# Designing a minibinder against an RloB family protein

How does a small protein grip a surface crowded with charge? This site on a Streptomyces RloB family protein presents several arginines, two adjacent aspartates, a strand with accessible backbone and a few nonpolar side chains. A binder must compensate for the water it displaces from those polar groups.

Target sequence: MPVLVVCGARNTEPTYLRGLLASVGNRAVAVKIRICDDDPVSVVRHAIRQRDMARGHFHHVWCVLDVDEFAHLDEALRLAIDEDVEVALSNPCFELWLLLHFRDHRANISGYGQAKQHLAAHHPNYSKAAREFGFDRYRDGWPAAVERARKLARPGEEAKANPSSSMWRLVEEVVADQPRA

Starting binder, 74 residues: MKNEIKVKDGEVYLKLKSGATLSEENIKLYKKLIKEATSIKEKISYLLDIAADYGYIDEDEYSELYNIAYEQIQ

The two are predicted to dock like this:
């Protein structure tokens, strides 16, 4: 059964996921990636509507969201819980998740600007506005990123834990190997 | 011919490189999604979602068209 992932941003997040999925063979799960570059409540509503239109086709439904840039995040998280939609939440932003591919980082990150500054040592020309991402730079690091992110917050506490990301839960789900025949 | 997307007067128009238009079934689905949408951003997502679901555009085209449409709402 496929998994639906709705990204709250139109460039880095979907491109990262497509690169990750293309780099991992023998996946147990088919993944459909969609974009809703809007406020977090709108992103969650979009995911719910896509699930409902699919009439039980999707096993799980995920939204990819950031803490830092959105009003009404609490409303979006409540709606997601009520509707059984999973949220891959990065605090303060997705760039924290990207940084964890290269190193540990536990110190507070004030927002995108500071996250980008830290990331620049490993991805010098990174910009969230760029349409090209270049997943190859992250390919070897994603297993370590999963381990590092798991240690930053208890599952479900990411909105209150800076820095943190629950992207590791989503990544573990979508890269899972098929059982051996 | 290439895929084109336009945002004009609160409406979203998608023209596919194949010359195909979306079917009446897709139009009904699109109308429902648009009726429930609260923003032009949601309309862009729904239109491109159904085009991708039916195989008229691939993942690269989906992202490209999203960006082209998004630039037009500014």
């Amino acid at each position: 059964m496929p998994v639906l992932v709705v990204c709250g941003a139109r460039n880095t997040e979907p491109t990262y996921l497509r690169g990750l999925l293309a780099s991992v063979g023998n996946r147990a799960v088919a993944v459909k990636i969609r974009i809703c570059d809007d406020d977090p409540v709108s992103v969650v509503r979009h995911a719910i509507r896509q699930r409902d239109m699919a009439r039980g086709h999707f096993h799980h439904v995920w939204c990819v969201l950031d803490v830092d840039e959105f009003a009404h995040l609490d409303e979006a998280l409540r709606l997601a819980i009520d509707e059984d939609v999973e949220v891959a939440l990065s605090n303060p932003c997705f760039e924290l998740w990207l940084l964890l591919h290269f190193r540990d980082h536990r110190a507070n990150i004030s927002g995108y600007g500071q996250a980008k500054q830290h990331l620049a040592a490993h991805h010098p020309n990174y910009s969230k506005a760029a349409r090209e991402f270049g997943f190859d730079r992250y390919r070897d690091g994603w297993p370590a990123a999963v381990e590092r992110a798991r240690k930053l917050a208890r599952p479900g506490e990411e909105a209150k834990a800076n820095p943190s990301s629950s992207m590791w839960r989503l990544v573990e789900e979508v890269v899972a190997d098929q059982p051996r025949a | 011919m290439k895929n084109e997307i336009k945002v004009k007067d609160g409406e979203v128009y998608l023209k596919l490189k194949s010359g195909a238009t979306l079917s009446e079934e897709n139009i009904k689905l699109y109308k429902k999604l648009i009726k429930e949408a609260t923003s032009i951003k949601e309309k862009i997502s729904y239109l491109l979602d159904i085009a991708a679901d039916y195989g008229y555009i691939d993942e690269d085209e989906y992202s490209e068209l999203y960006n082209i449409a998004y630039e037009q709402i500014q």

All structures and outcomes here come from computational prediction and assessment of the interface, not from measurement. Each round mutates the parent sequence, the best design so far. Residues belong to the binder unless labelled as the target's.

## Round 1: Y62->F

Q: Does predicted binding rise after Y62->F?

A: No, it stays flat, and the parent sequence stands. F62 still packs against target R34 and I35 but lacks the hydroxyl that hydrogen-bonds to the latter's backbone. That bond seems dispensable, although nearby adjustments may compensate: D60 replaces E59 in a salt bridge with target R18.

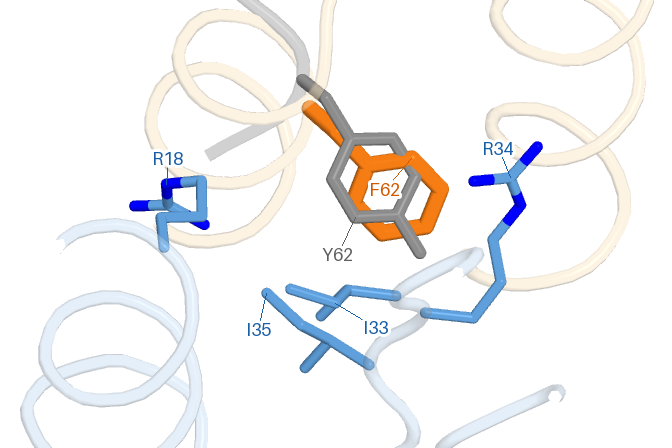
Y62->F beside target R18, R34 and I35, with the old side chain gray, the new one orange and target residues blue. These views use one predicted model apiece and draw its polar contacts as dashes; only those that persist from model to model count as bonds in the text.

## Round 2: Y46->V + Y66->K

Q: Does Y46->V + Y66->K retain, exceed or fall short of the parent sequence's predicted binding?

A: It falls short. Y46 ordinarily hydrogen-bonds to target H46 and R49, while Y66 lies against target R10, I35 and D37. The variant cannot be placed reliably. Losing two rings and bringing lysine near an arginine are plausible costs.

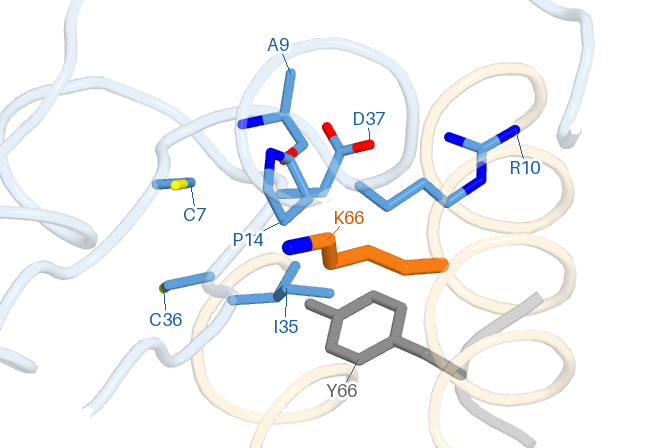
Y66->K overlaid on the parent pose, near target R10, I35 and D37.

## Round 3: E36->Y + D49->Y + A52->Q

Q: Is E36->Y + D49->Y + A52->Q predicted to be a stronger binder?

A: No, it is expected to bind about as well and is not kept. Y49 still touches target R34, but D49's salt bridge there and its hydrogen bonds to target H46 and Q50 disappear. New contacts may offset this: Q52 hydrogen-bonds to target R34, and Y36 adds packing and a backbone hydrogen bond with target R49.

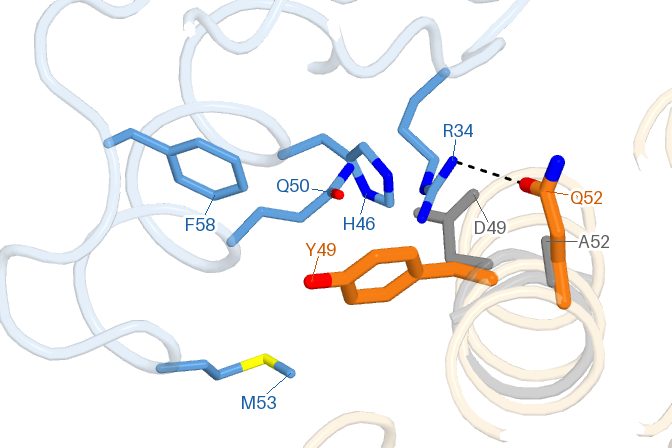
D49->Y + A52->Q near target R34, H46 and Q50.

## Round 4: Y70->F

Q: Is it correct to say that Y70->F outperforms the parent sequence?

A: No, computed binding is on par, so tyrosine stays. F70 loses the hydrogen bond to target D37's backbone and only grazes target R10. K41 picks up a bond to that same backbone, perhaps covering the loss.

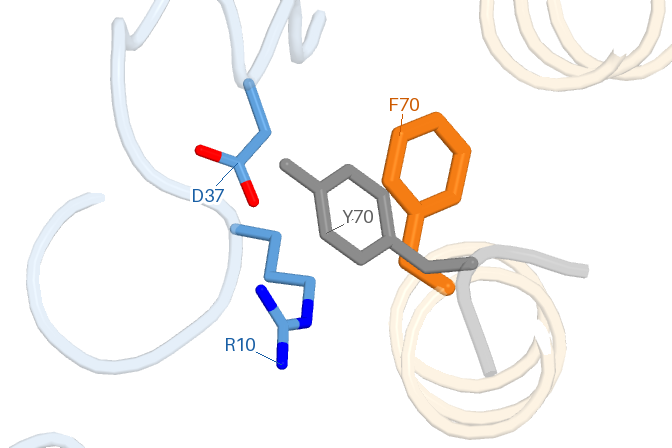
Y70->F beside target R10 and D37.

## Round 5: K32->R + E36->S + A52->R

Q: Is K32->R + E36->S + A52->R worth synthesizing for tighter binding?

A: No, it is predicted to bind far worse. The original residues only brush target M53, R49 and R34, respectively, and the variant has no dependable model. Removing an acid and adding a positive charge near target arginines may create repulsion.

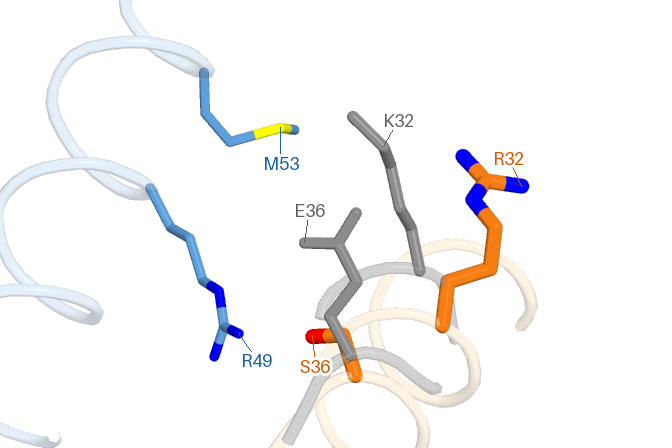
K32->R + E36->S overlaid on the parent pose, near target R49 and M53.

## Round 6: Y46->Q + Y66->F

Q: Does modelled binding rise after Y46->Q + Y66->F?

A: No, it falls, and the binder's placement becomes uncertain. Glutamine removes the ring resting on target H46, while phenylalanine cannot reproduce Y66's hydrogen bond to target D37's backbone. Either loss could be responsible.

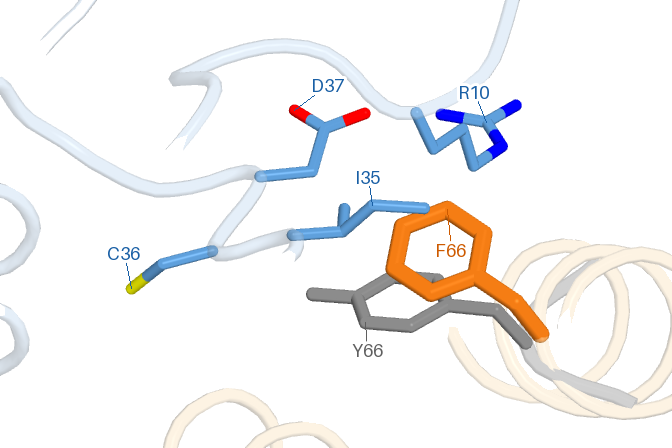
Y66->F overlaid on the parent pose, near target R10, I35 and D37.

## Round 7: Y66->W

Q: Does Y66->W match, exceed or trail the parent sequence's computed binding?

A: It exceeds it and becomes the parent sequence. Tyrosine packs against target R10, I35 and D37 and bonds to the backbone of the last. Tryptophan covers target I35, C36 and D37, hydrogen-bonding to target I35's backbone instead. Its broader ring and NH donor apparently suit this strand, and as the sole mutation it earns the credit.

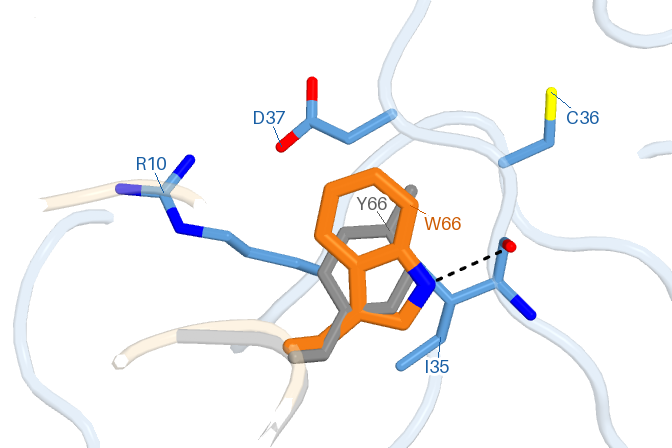
Y66->W beside target R10, I35, C36 and D37.

## Round 8: S45->I + D53->W

Q: Is S45->I + D53->W a stronger binder?

A: No, it is predicted to be far weaker, with no trustworthy bound structure. Tryptophan cannot replace D53's salt bridges to target K32 and R34. Branched isoleucine may also crowd the spot where S45 lightly meets target I35, C36 and H46.

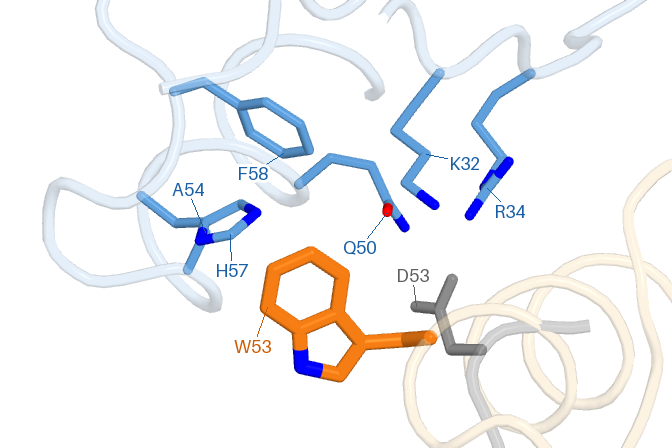
D53->W near target K32, R34 and Q50.

## Round 9: K41->H + S45->Y

Q: Is it fair to say that K41->H + S45->Y outperforms the parent sequence?

A: No, it underperforms badly in the prediction. K41 normally hydrogen-bonds to target D37's backbone and leans on target D38. Histidine may lack that reach, and tyrosine may overfill serine's space, but the variant's geometry is unresolved.

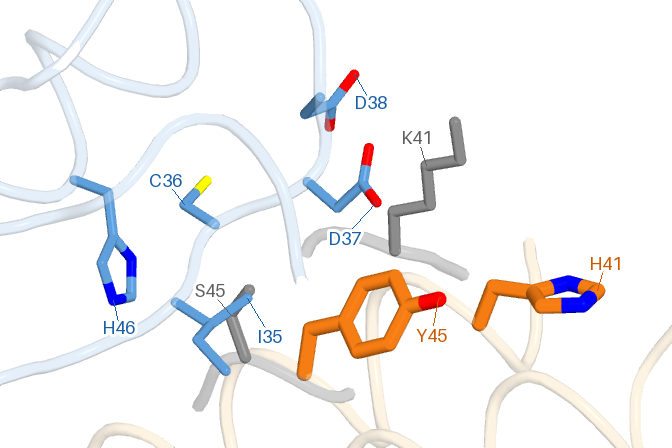
K41->H + S45->Y overlaid on the parent pose, near target D37, D38 and H46.

## Round 10: K41->P + Y46->Q + Y70->E

Q: Is K41->P + Y46->Q + Y70->E worth making for higher affinity?

A: No, expected binding is far worse, and no convincing complex emerges. The replaced residues contact target D37 and D38, H46 and R49, and R10, respectively. Proline could also disturb helix 2. Y46->Q features in a second setback but is never tested alone.

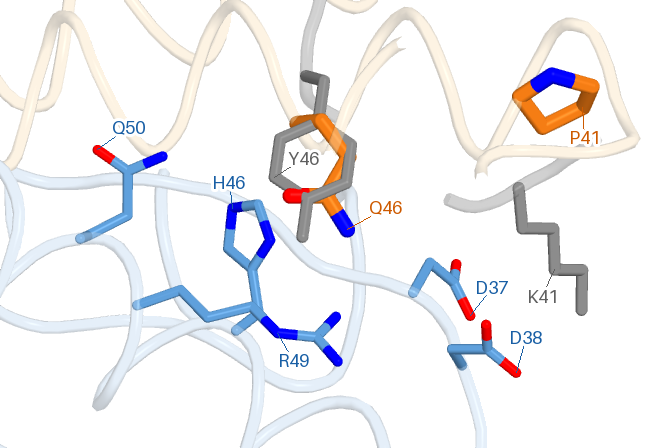
K41->P + Y46->Q overlaid on the parent pose, near target D37, D38, H46 and R49.

## Round 11: S39->K + Y62->V + Y70->F

Q: Does predicted binding rise after S39->K + Y62->V + Y70->F?

A: No, it falls sharply, leaving the new contacts unknown. Y70->F is neutral alone in round 4, which points toward the other mutations. Valine probably cannot cover target R34 and I35 as a ring does, though lysine at 39, where serine skims target D38, may contribute.

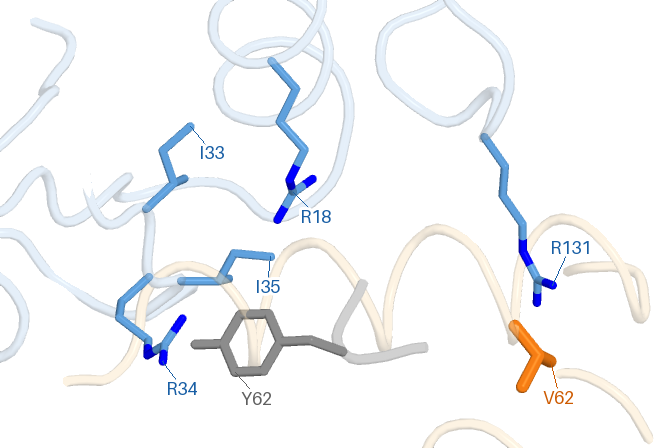
Y62->V overlaid on the parent pose, near target R18, R34 and I35.

## Round 12: S45->N + D49->F

Q: Does S45->N + D49->F retain, exceed or fall short of the parent sequence's modelled binding?

A: It falls far short and has no reliable placement. Phenylalanine cannot make D49's salt bridge to target R34 or its hydrogen bonds to target H46 and Q50. Yet round 3 tolerates tyrosine here, so the difference may lie in that round's accompanying mutations, tyrosine's hydroxyl or crowding by N45.

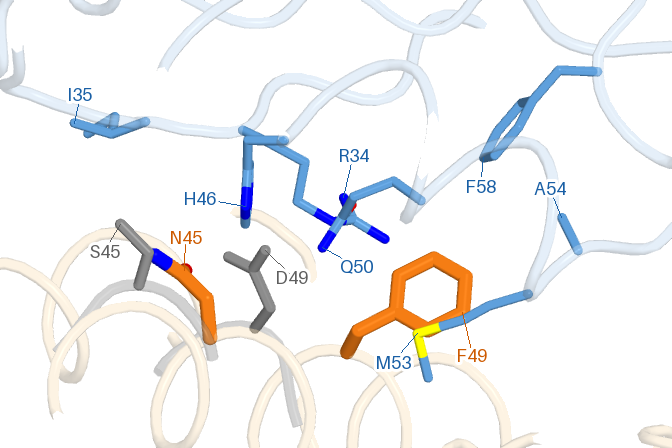
S45->N + D49->F near target R34, I35, H46 and Q50.

## Round 13: E59->S

Q: Does E59->S make a stronger binder?

A: No, it makes a far weaker one by prediction, with an uncertain binding mode. In the parent sequence, E59 forms salt bridges with both target R18 and R34. Short, neutral serine can form neither, suggesting that an acid matters between these arginines.

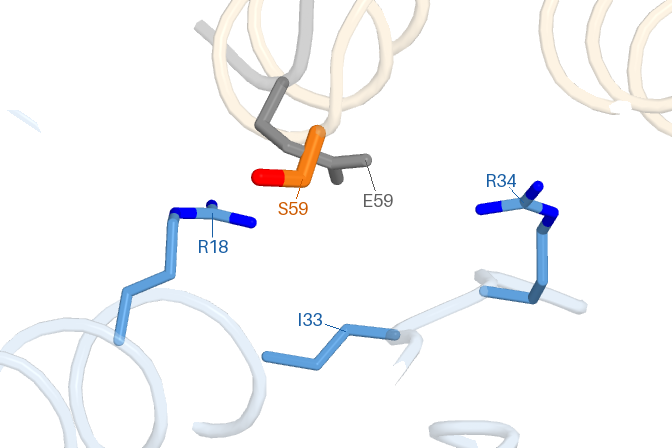
E59->S beside target R18, I33 and R34.

## Round 14: L33->F + T38->D

Q: Is it correct to say that L33->F + T38->D outperforms the parent sequence?

A: Yes, computed binding improves, and both mutations carry forward. F33 rests on target M53, as leucine does. T38 has no steady partner, whereas the new aspartate just reaches target R45. E36 also gains a salt bridge and backbone hydrogen bond with target R49, although E42 approaches the like-charged target D38. Aromatic packing on methionine and charge attraction could both help, but their shares cannot be separated.

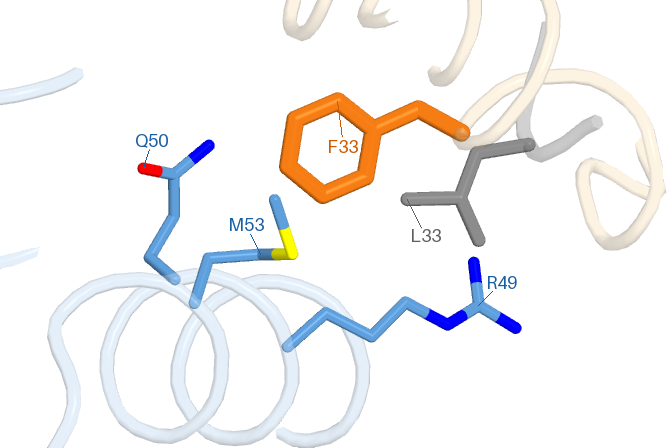
L33->F beside target R49, Q50 and M53.

## Round 15: E42->K + Y62->A + Y70->M

Q: Does E42->K + Y62->A + Y70->M merit synthesis for tighter binding?

A: No, predicted binding is far worse, and the complex is poorly defined. Lysine might relieve E42's repulsion from target D38 but forfeits its salt bridge with target R49. The other mutations remove rings from target R34 and I35, and from target R10 and D37. Any of these losses could matter.

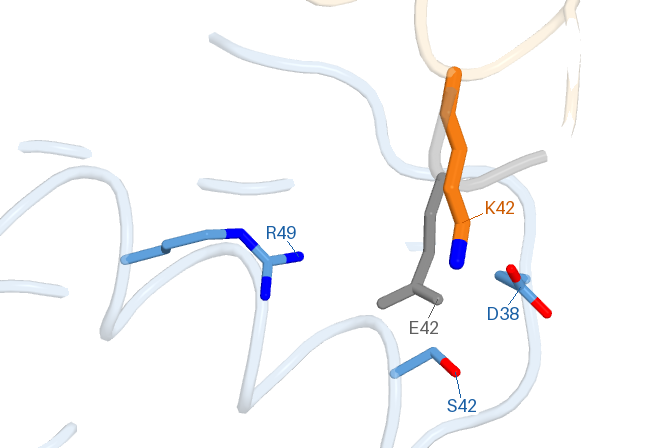
E42->K near target D38, S42 and R49.

## Round 16: E25->S

Q: Does computed binding rise after E25->S?

A: No, it drops steeply. Neither residue at this loop position touches the target consistently. Elsewhere, L29 leaves target M53 and S39 loses a hydrogen bond to target D38, but the contacts do not clearly explain so large a fall.

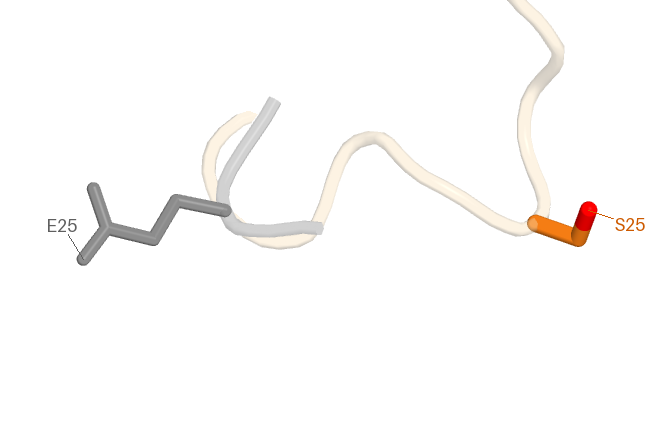
E25->S with the old binder overlaid on the new pose and no target residue close enough to draw.

## Round 17: A37->Q + D53->Q + N67->W

Q: Does A37->Q + D53->Q + N67->W match, exceed or trail the parent sequence's predicted binding?

A: It trails far behind. Q53 gives up the salt bridges to target K32 and R34. W67 packs against target N11 and R131 but loses asparagine's hydrogen bonds to target R10 and N11. Q37 finds no lasting partner, and E36 loses its bonds to target R49. New salt bridges elsewhere apparently cannot compensate.

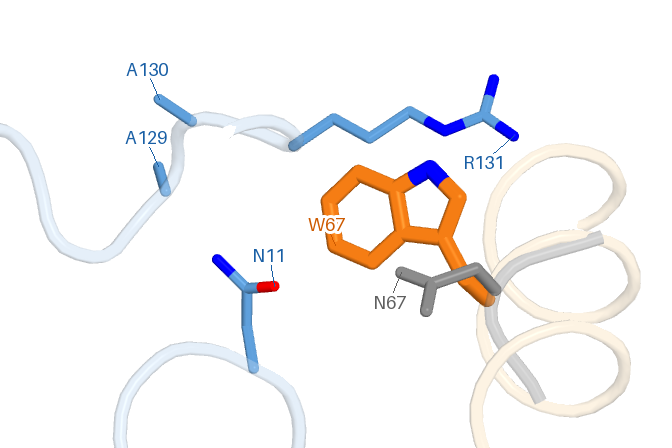
N67->W near target N11 and R131, with the old binder overlaid on the new pose.

## Round 18: E11->K + S18->T + L47->I

Q: Is E11->K + S18->T + L47->I a stronger binder?

A: Yes, it is predicted to be stronger, and all three mutations are kept. None of these positions steadily contacts the target before or after. Y30 replaces L29 against target M53 and S45 settles against target H46, while E36's salt bridge and Y46's hydrogen bond to target R49 disappear. An indirect packing adjustment is possible, but these contacts do not establish the cause.

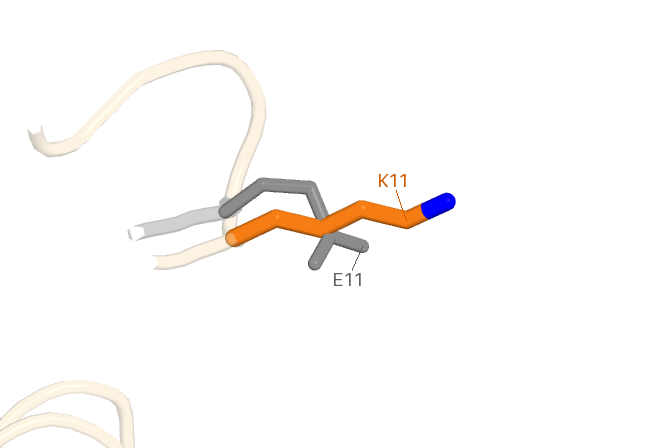
E11->K, with no target residue close enough to draw.

## The resulting design

The best design carries E11->K + S18->T + L33->F + T38->D + L47->I + Y66->W. Its predicted binding is far better than the starting binder's, and its interface is modelled with confidence.

Final sequence: MKNEIKVKDGKVYLKLKTGATLSEENIKLYKKFIKEADSIKEKISYILDIAADYGYIDEDEYSELWNIAYEQIQ

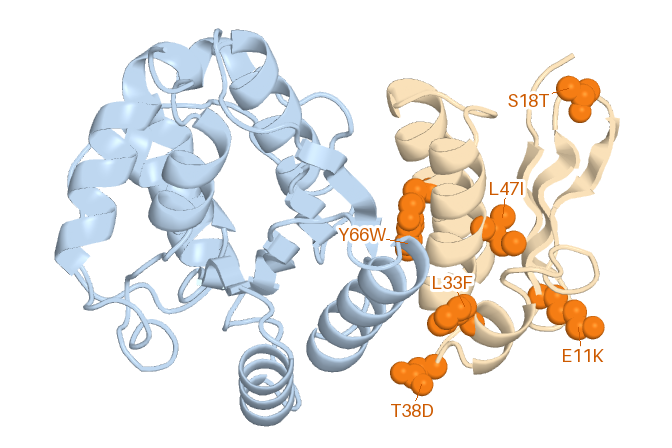
The final complex, with the target pale blue, the binder pale orange and side chains that differ from the start as orange spheres.

## What this target wants

The predictions favor aromatic rings along the target strand at R34, I35 and C36. Tryptophan at binder position 66 combines broad packing with a backbone hydrogen bond, while positions 62 and 70 each accept tyrosine or phenylalanine. Y30, F33 and Y46 gather around target M53.

Around those rings, the models favor acids facing basic residues: E59 near target R18, D49 and D53 at target R34, E42 at target R49 and binder D38 at target R45. Of these, only E59 is tested alone, and D49 is replaceable in one combination. Polar S63 and N67 supply hydrogen bonds to target R18, R10 and N11.

The predictions argue against serine at 59 or 25, even though E25 has no steady contact. More tentatively, because the evidence comes from combined mutations, they discourage enlarging S45, removing the rings at 46 or 62, neutralizing D53 and adding positive charge beside the target's arginines.